Biochemist: The target is a VapC family toxin from a type II toxin-antitoxin system of Nocardioides.

Its sequence is: MILVDTSVWIEHLRRTGSRAHREFRDLASRDPGAIAICEPIAMELLAGPTDPHIVRRIEDQLGTLEDLAIDAAQDFRAAAALGRAVRRGGQTVRSLSDCLIAAIAMRHDTTVWHCDEDYVRIAAVTDLRHRDLRSGP

The starting minibinder is: NKTREAFAAQSPRIEAIAEELAKDYPGELDPADELRRLIDGVVDVVNADEELRENLSEKQLRAFLYILFN

Predicted structure:
């Protein structure tokens, strides 16, 4: 299972032609059943557009994917702990939502695909598995 | 993984079916209702093909098609 972060989704939705866009499209062609979503990512994606037709198209794409269930008793506190661990390591995260997404991914034993420095910083102090698609082949 | 390999082997055929059906929707596939109708049509063609039907789950097929036609 691969949890595709909001930053990769945006490349896909905007059709940028970036590495992230191409890699996500290749994954869908080879193994669409491996693509996961979670509620924090869904929230970020659905909050952006104001046109209800665009919102509905995004909802339809997300509705076909494997949902990684959030656990409110564990994941929010784990996210807070991740934020503190990054700070203790000398960095900061720009988004606590990224900490929440990382906590969900680790509890579900999934790899995060992303274009966001926050996940690099989290992975430097945790066992988060991730793939940085901002650059490279 | 035979399930992953089975889908990958069929995705070019599914894309060709989708492109043929999409000729009834030149340009944008907005609003979402038109896209859903196109995807349902592709699913119907796949379900009528014994080889494709046996090797594909409908959920995986819909995930692929929605991403393809973004």
């Amino acid at each position: 299972m691969i949890l595709v972060d909001t930053s990769v989704w945006i490349e896909h939705l905007r059709r940028t032609g970036s590495r992230a866009h191409r890699e996500f499209r290749d994954l869908a062609s080879r193994d669409p059943g491996a693509i996961a979503i979670c509620e924090p990512i869904a929230m970020e994606l659905l909050a952006g557009p104001t046109d209800p037709h665009i919102v509905r198209r995004i909802e339809d794409q997300l509705g076909t994917l494997e949902d990684l269930a959030i656990d409110a008793a564990q994941d929010f506190r784990a996210a807070a702990a991740l934020g503190r661990a990054v700070r203790r390591g000398g960095q900061t995260v720009r988004s606590l939502s990224d900490c929440l997404i990382a906590a969900i991914a680790m509890r579900h034993d999934t790899t995060v695909w992303h274009c966001d420095e926050d996940y690099v910083r989290i992975a430097a102090v945790t066992d988060l598995r991730h793939r940085d698609l901002r650059s490279g082949p | 993984n035979k399930t992953r390999e089975a889908f990958a082997a069929q995705s070019p055929r599914i894309e060709a079916i989708a492109e043929e059906l999409a000729k009834d929707y030149p340009g944008e596939l907005d609003p979402a209702d038109e896209l859903r109708r196109l995807i349902d049509g592709v699913v119907d063609v796949v379900n009528a093909d014994e080889e494709l039907r046996e090797n594909l789950s409908e959920k995986q097929l819909r995930a692929f098609l929605y991403i393809l036609f973004n």

Structural biologist: All the structures and changes in binding here are predictions, not measurements.

Biochemist: What does A8G + R62Q do to the starting binder?

Structural biologist: It ranks far lower. Originally, binder Ala8 only grazes target Ser29 and Arg30, and binder Arg62 only grazes target Thr64. The variant cannot be placed reliably on the target, so there are no new contacts to compare, and neither substitution can be singled out.

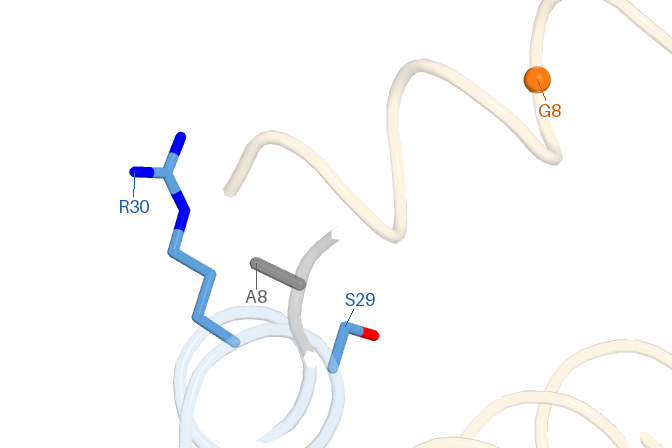
A8G overlaid on the earlier pose, with the old side chain in gray, the new residue in orange, and target Ser29 and Arg30 in blue. Only one of the repeated predictions is pictured each time, with dashes for its possible hydrogen bonds; a bond that most other predictions lack is treated as absent in the text.

Biochemist: And R62S alone?

Structural biologist: Predicted binding is reduced. Binder Ser62 rests against target Thr64, which the arginine hardly reaches, so the contacts do not explain the loss. Serine's weaker tendency to form a helix may matter here in helix 4.

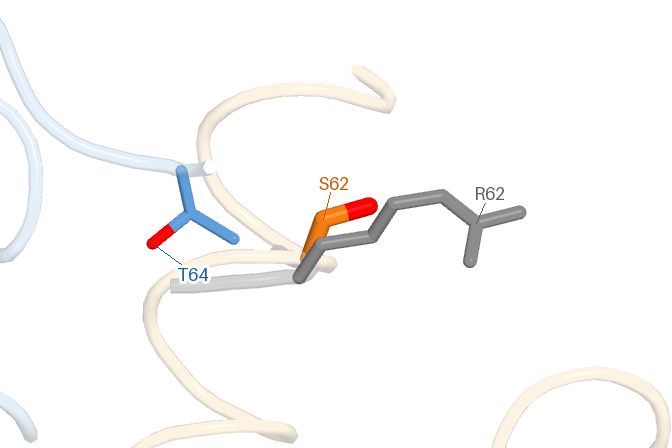
R62S beside target Thr64.

Biochemist: How does R62E + A63T fare?

Structural biologist: It is strongly disfavored by the calculation. In the start, both binder residues lightly touch target Thr64, and Ala63 also skims target Pro32 and Leu65. The variant has no dependable pose. Losing Arg62 may contribute, since every variant that replaces it falls behind.

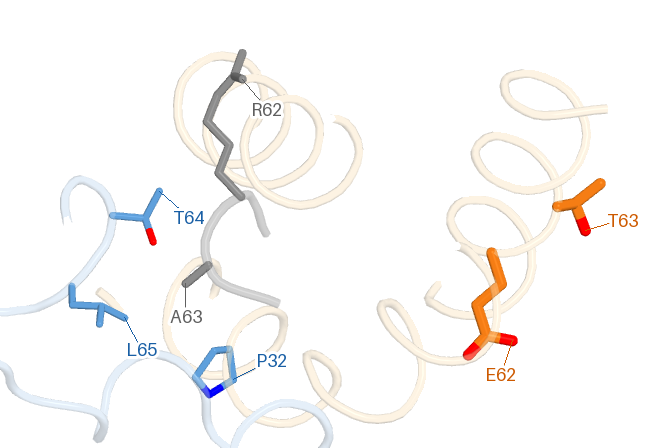
R62E + A63T overlaid on the earlier pose, with target Pro32, Thr64 and Leu65.

Biochemist: What about F7Q, in helix 1?

Structural biologist: It is predicted to be very damaging, and the start remains the running best. Binder Phe7 lies against target Ser29 and Pro32, whereas with glutamine no convincing complex emerges. An aromatic ring pairs well with proline, and a flexible polar amide is probably a poor replacement.

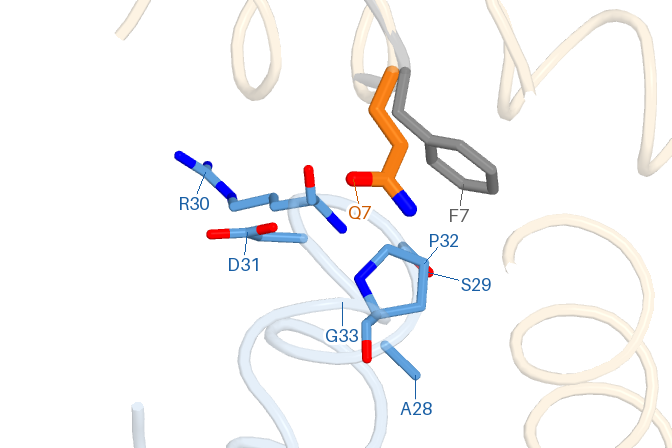
F7Q overlaid on the earlier pose, with target residues Ala28 through Gly33.

Biochemist: What happens with D30L + A63T?

Structural biologist: It ranks higher and becomes the running best. In a binder loop, Asp30 only brushes target His53 and Arg57, while Leu30 hydrogen-bonds to Arg57 through its backbone. Binder Thr63 replaces alanine's faint contacts with packing against target Pro32 and hydrogen bonds to the backbone and side chain of target Thr64. Binder Leu35 and Gln60 also gain packing, though Lys59 and Asn70 lose some. Either substitution, or both, could account for the gain.

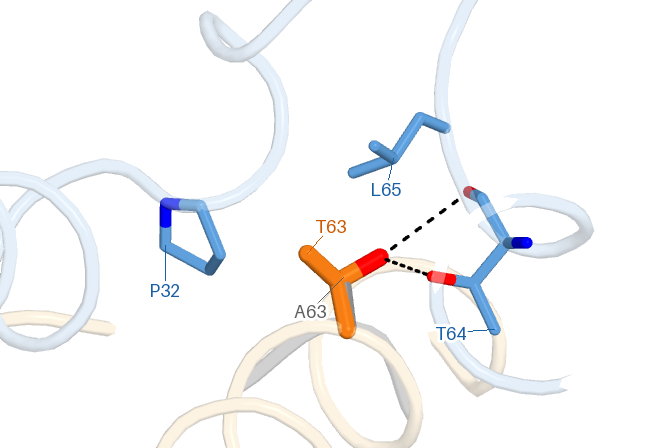
A63T with target Pro32, Thr64 and Leu65.

Biochemist: On that background, what does F7A do?

Structural biologist: It comes out behind in the prediction. Binder Ala7 scarcely reaches target Ser29 and Arg30, and the ring's packing against target Pro32 is gone. Together with the glutamine result, this suggests that the position needs a large nonpolar surface.

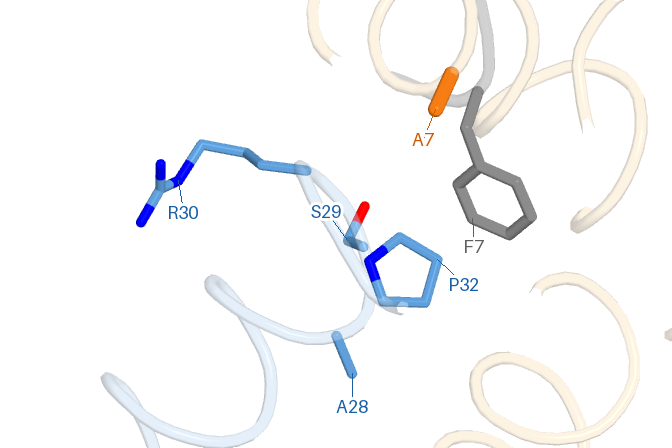
F7A with target Ala28, Ser29, Arg30 and Pro32.

Biochemist: And A8E + E28W?

Structural biologist: Predicted binding is essentially unchanged, so the pair is not kept. Binder Glu8 retains alanine's packing against target Arg30 and adds a salt bridge to it. In the binder loop, Trp28 gives up the salt bridge from Glu28 to target Arg15 and finds no lasting partner. The effects may cancel, or both may be small.

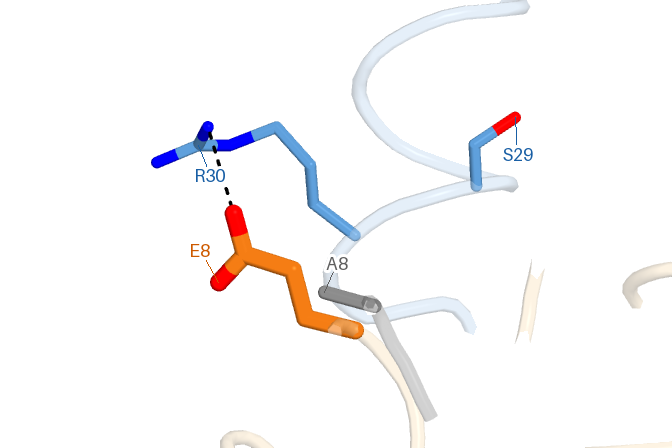
A8E with target Ser29 and Arg30.

Biochemist: Where does A8G + F64V land?

Structural biologist: It ranks far below the running best. Binder Phe64 covers target Ala28, Ser29 and Pro32, but the smaller valine reaches only Pro32. Binder Gly8 loses the contact with target Arg30, and neighboring Phe7 loses its packing too. A shrunken nonpolar patch and a helix loosened by glycine are both plausible causes, and this variant cannot separate them.

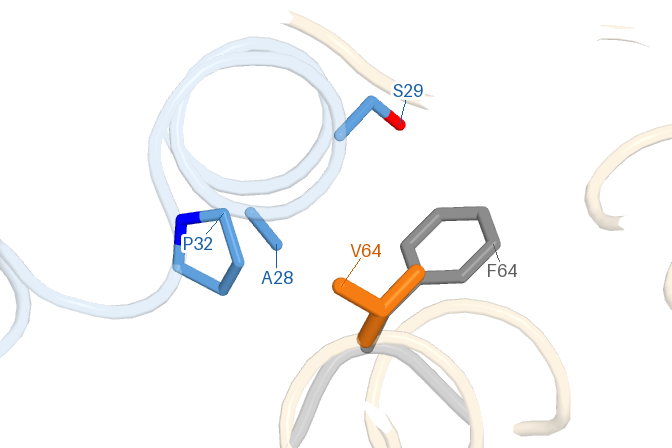
F64V with target Ala28, Ser29 and Pro32.

Biochemist: What is the result for R4A + G27P?

Structural biologist: Predicted binding is improved, and both substitutions are carried forward. Binder Arg4 sits close to another positive charge, target Arg30. Alanine removes that pairing while still touching target Asp31. Binder position 27 has no lasting target contact as either glycine or proline, though proline may stiffen the loop. Less repulsion and a firmer loop are both reasonable inferences, but neither is isolated.

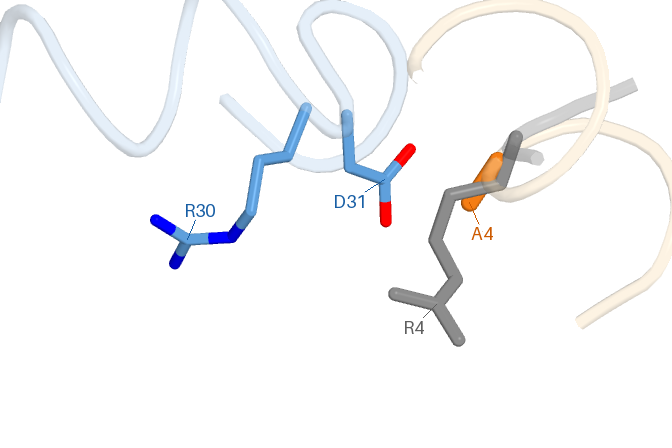
R4A with target Arg30 and Asp31.

Biochemist: What about A8Y?

Structural biologist: It is predicted to be tolerated, leaving the running best as it is. Binder Tyr8 extends alanine's packing from target Arg30 to Ser29, but binder Ser11 loses its packing and hydrogen bond with that same serine. The larger side chain appears to trade one contact for another.

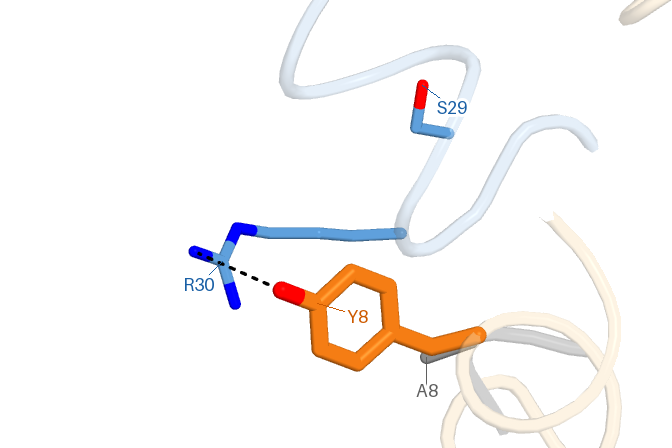
A8Y with target Ser29 and Arg30.

Biochemist: And L35D, in helix 2?

Structural biologist: The calculation disfavors it. Binder Leu35 only skims target Arg57. Aspartate forms a salt bridge with target Arg56, but also sits near the negative target Asp60. Meanwhile, binder Leu29 and Leu30 lose their hold on target Arg57, and binder Ala32 loses its packing against Arg56. Repulsion and disturbed neighbors probably outweigh the new bridge.

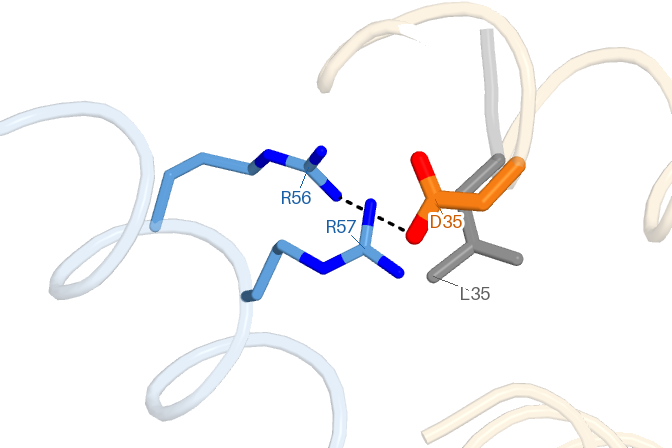
L35D with target Arg56 and Arg57.

Biochemist: What does R36K do next door?

Structural biologist: It ranks about level and is not adopted. Binder Arg36 forms a salt bridge with target Asp60, while lysine makes no persistent contact despite carrying the same charge. That bridge seems to contribute little.

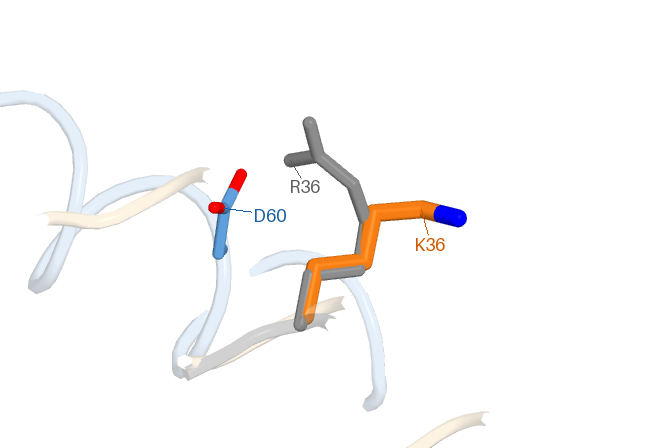
R36K with target Asp60.

Biochemist: How about L29V + A32K?

Structural biologist: This variant ranks lower. Binder Leu29 lies against target Arg57, and binder Ala32 against target Arg56 and Arg57. Neither replacement keeps a stable contact, and binder Tyr66 comes away from target Thr64. Valine may be too short, and lysine may be unwelcome beside two arginines, but their separate shares are unknown.

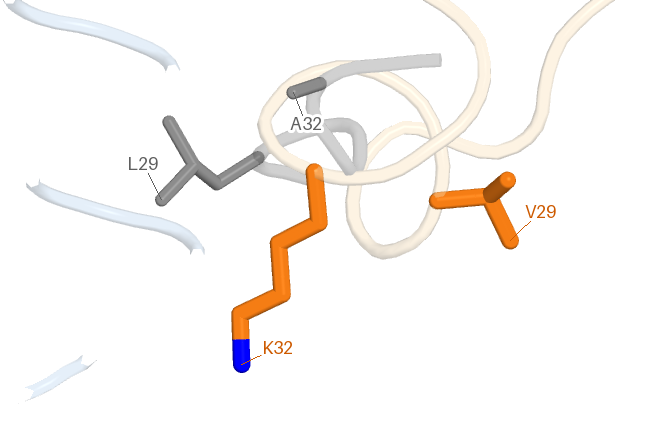
L29V + A32K with the old binder overlaid on the new pose and no target residue near enough to draw.

Biochemist: What happens with L56V?

Structural biologist: It comes out ahead in the prediction and is the new running best. Neither leucine nor valine at this binder loop position makes a lasting target contact. Nearby, binder Lys59 exchanges a salt bridge with target Glu66 for a hydrogen bond to the backbone of target Thr64. The effect may be indirect, through the seating of helix 4, but the contacts do not settle it.

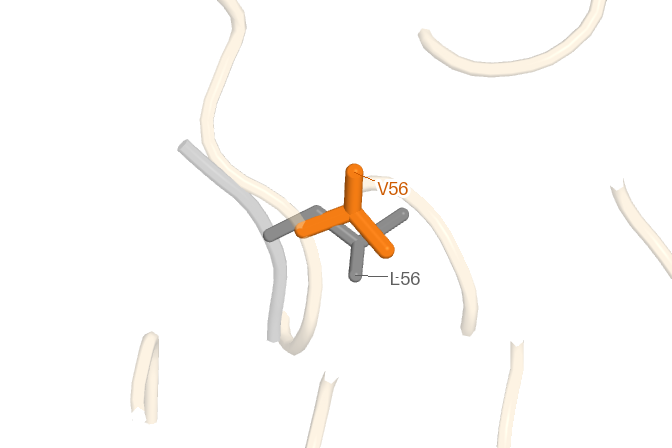
L56V, with no target residue near enough to draw.

Biochemist: And N70S, at the binder's C terminus?

Structural biologist: Predicted binding is about the same, so asparagine stays. Binder Asn70 nestles against target His12 and Leu13 and hydrogen-bonds to the His12 backbone. Serine loses those contacts, keeps the bond from its own backbone to target Arg15, and adds one to target Gln61. Either polar residue seems to serve.

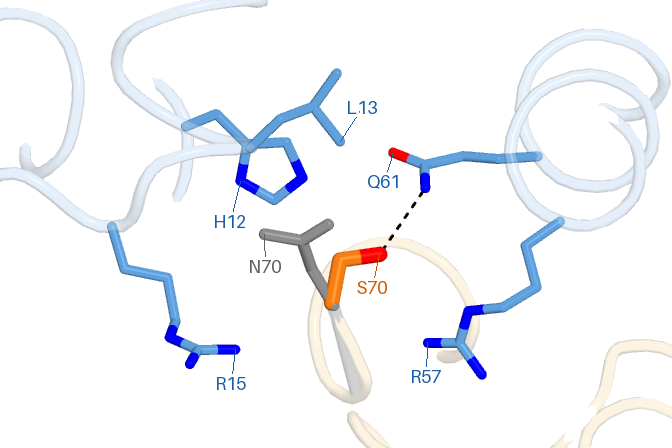
N70S with target His12, Leu13, Arg15, Arg57 and Gln61.

Biochemist: How does A8S + T63K compare?

Structural biologist: The pair is predicted to be tolerated, but is not carried forward. Binder Ser8 touches target Arg30 as alanine does. Binder Lys63 loses threonine's hydrogen bonds to target Thr64, but stretches along target Pro32, Thr64 and Leu65 and forms a salt bridge with Glu66, which may compensate.

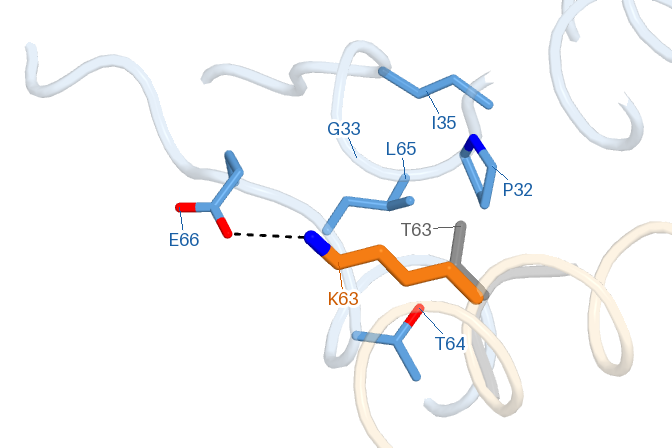
T63K with target residues including Pro32, Thr64, Leu65 and Glu66.

Biochemist: What about K23R + T63A?

Structural biologist: It ranks alongside the running best, which stays in place. Binder position 23 has no regular target contact with either residue. Binder Ala63 loses the hydrogen bonds to target Thr64 and only grazes that patch, while binder Lys59 returns to target Glu66. Threonine's bonds therefore look dispensable here, which cautions against crediting them for the earlier gain from D30L + A63T.

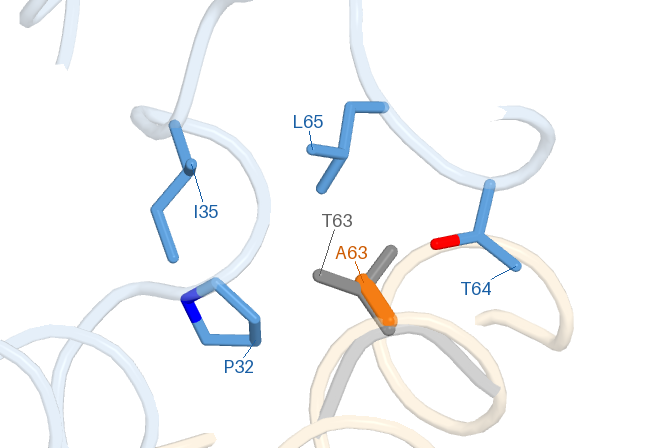
T63A with target Pro32, Ile35, Thr64 and Leu65.

Biochemist: What does A32Q + Q60Y do?

Structural biologist: Predicted binding is sharply reduced. Binder Gln32 keeps alanine's packing against target Arg56 and Arg57 and adds hydrogen bonds to target Arg57 and Asp60. Binder Tyr60 touches target Pro32, as glutamine does, and also Gly33. These local gains do not explain the result. Binder Ser11, Leu29 and Lys59 all lose contacts, so the added bulk may disturb the wider fit.

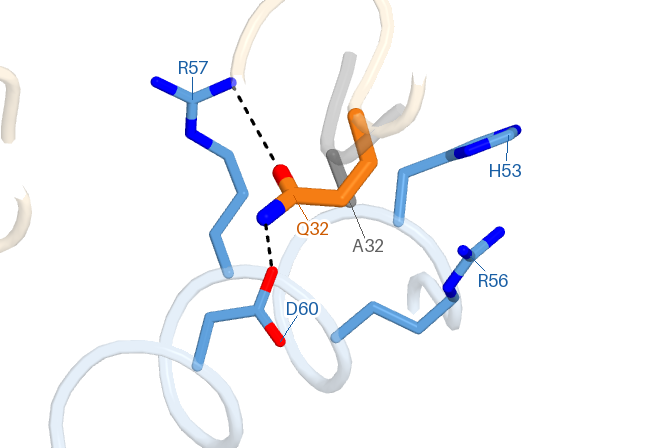
A32Q with target His53, Arg56, Arg57 and Asp60.

Biochemist: And L30E + T63L?

Structural biologist: It falls far behind in the prediction. Binder Glu30 loses the backbone hydrogen bond to target Arg57 and hardly touches it, despite their opposite charges. Binder Leu63 sits against target Pro32, Ile35 and Leu65 but loses the bonds to Thr64, and binder Phe64 and Tyr66 each lose some packing. Since the alanine and lysine variants manage without those bonds, an altered loop or leucine's branched bulk is a likelier cause.

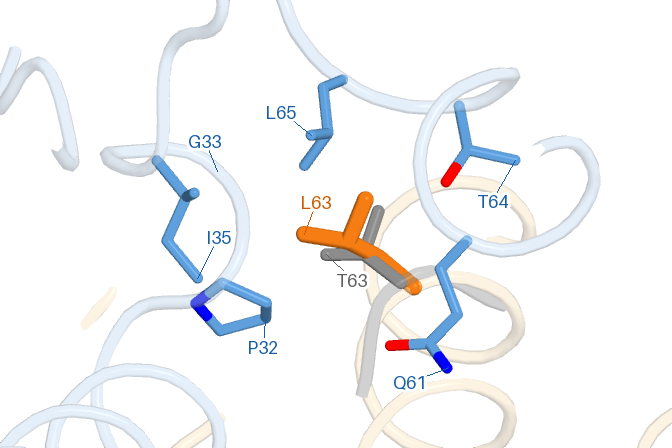
T63L with target residues including Pro32, Ile35, Thr64 and Leu65.

Biochemist: Which design is best overall?

Structural biologist: The one carrying R4A + G27P + D30L + L56V + A63T. It ranks far higher than the start, and its interface is predicted with confidence.

Its sequence is: NKTAEAFAAQSPRIEAIAEELAKDYPPELLPADELRRLIDGVVDVVNADEELRENVSEKQLRTFLYILFN

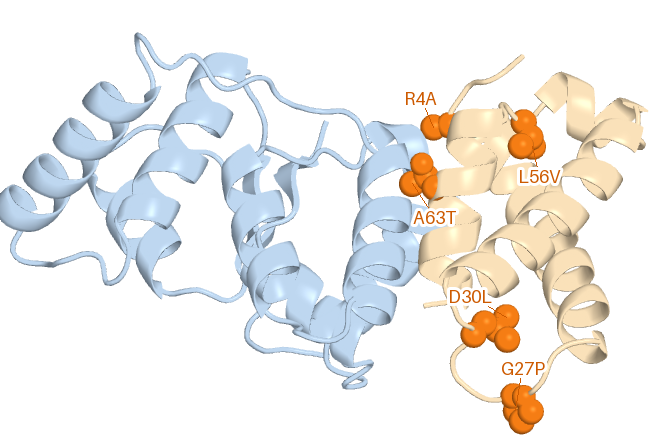
The final complex, with the target in pale blue, the binder in pale orange, and the side chains that differ from the start as orange spheres.

Biochemist: So what does this target want from a binder?

Structural biologist: The predictions favor large nonpolar side chains over target Ala28, Ser29 and Pro32. The evidence is clearest for binder Phe7, while Phe64 is replaced only as part of a pair. Beside target Arg30, they favor the variant with alanine in place of arginine at binder position 4. Position 8 accepts alanine, serine, glutamate or tyrosine, but both variants containing glycine there rank far lower.

Around target Arg56 and Arg57, the favored design uses uncharged binder residues: Leu29 and Ala32 for packing, Leu30 for a backbone hydrogen bond, and Leu35 nearby. Variants with acidic residues at 30 or 35, or longer side chains at 32, rank lower, although only L35D is isolated.

Along binder helix 4, the predictions favor keeping Arg62 and allow threonine, alanine or lysine at 63. Binder Tyr66 lies against target Asp60, Gln61 and Thr64, binder Ile67 against target His12, Phe24 and Ala28, and the backbone of binder Phe69 bonds to target Arg57, but no variant tests these three. Binder positions 36 and 70 accept similar polar replacements, and loop residues without direct contact, such as Val56, can matter. Overall, the predictions favor preserving the existing fit over adding a salt bridge or hydrogen bond at its expense.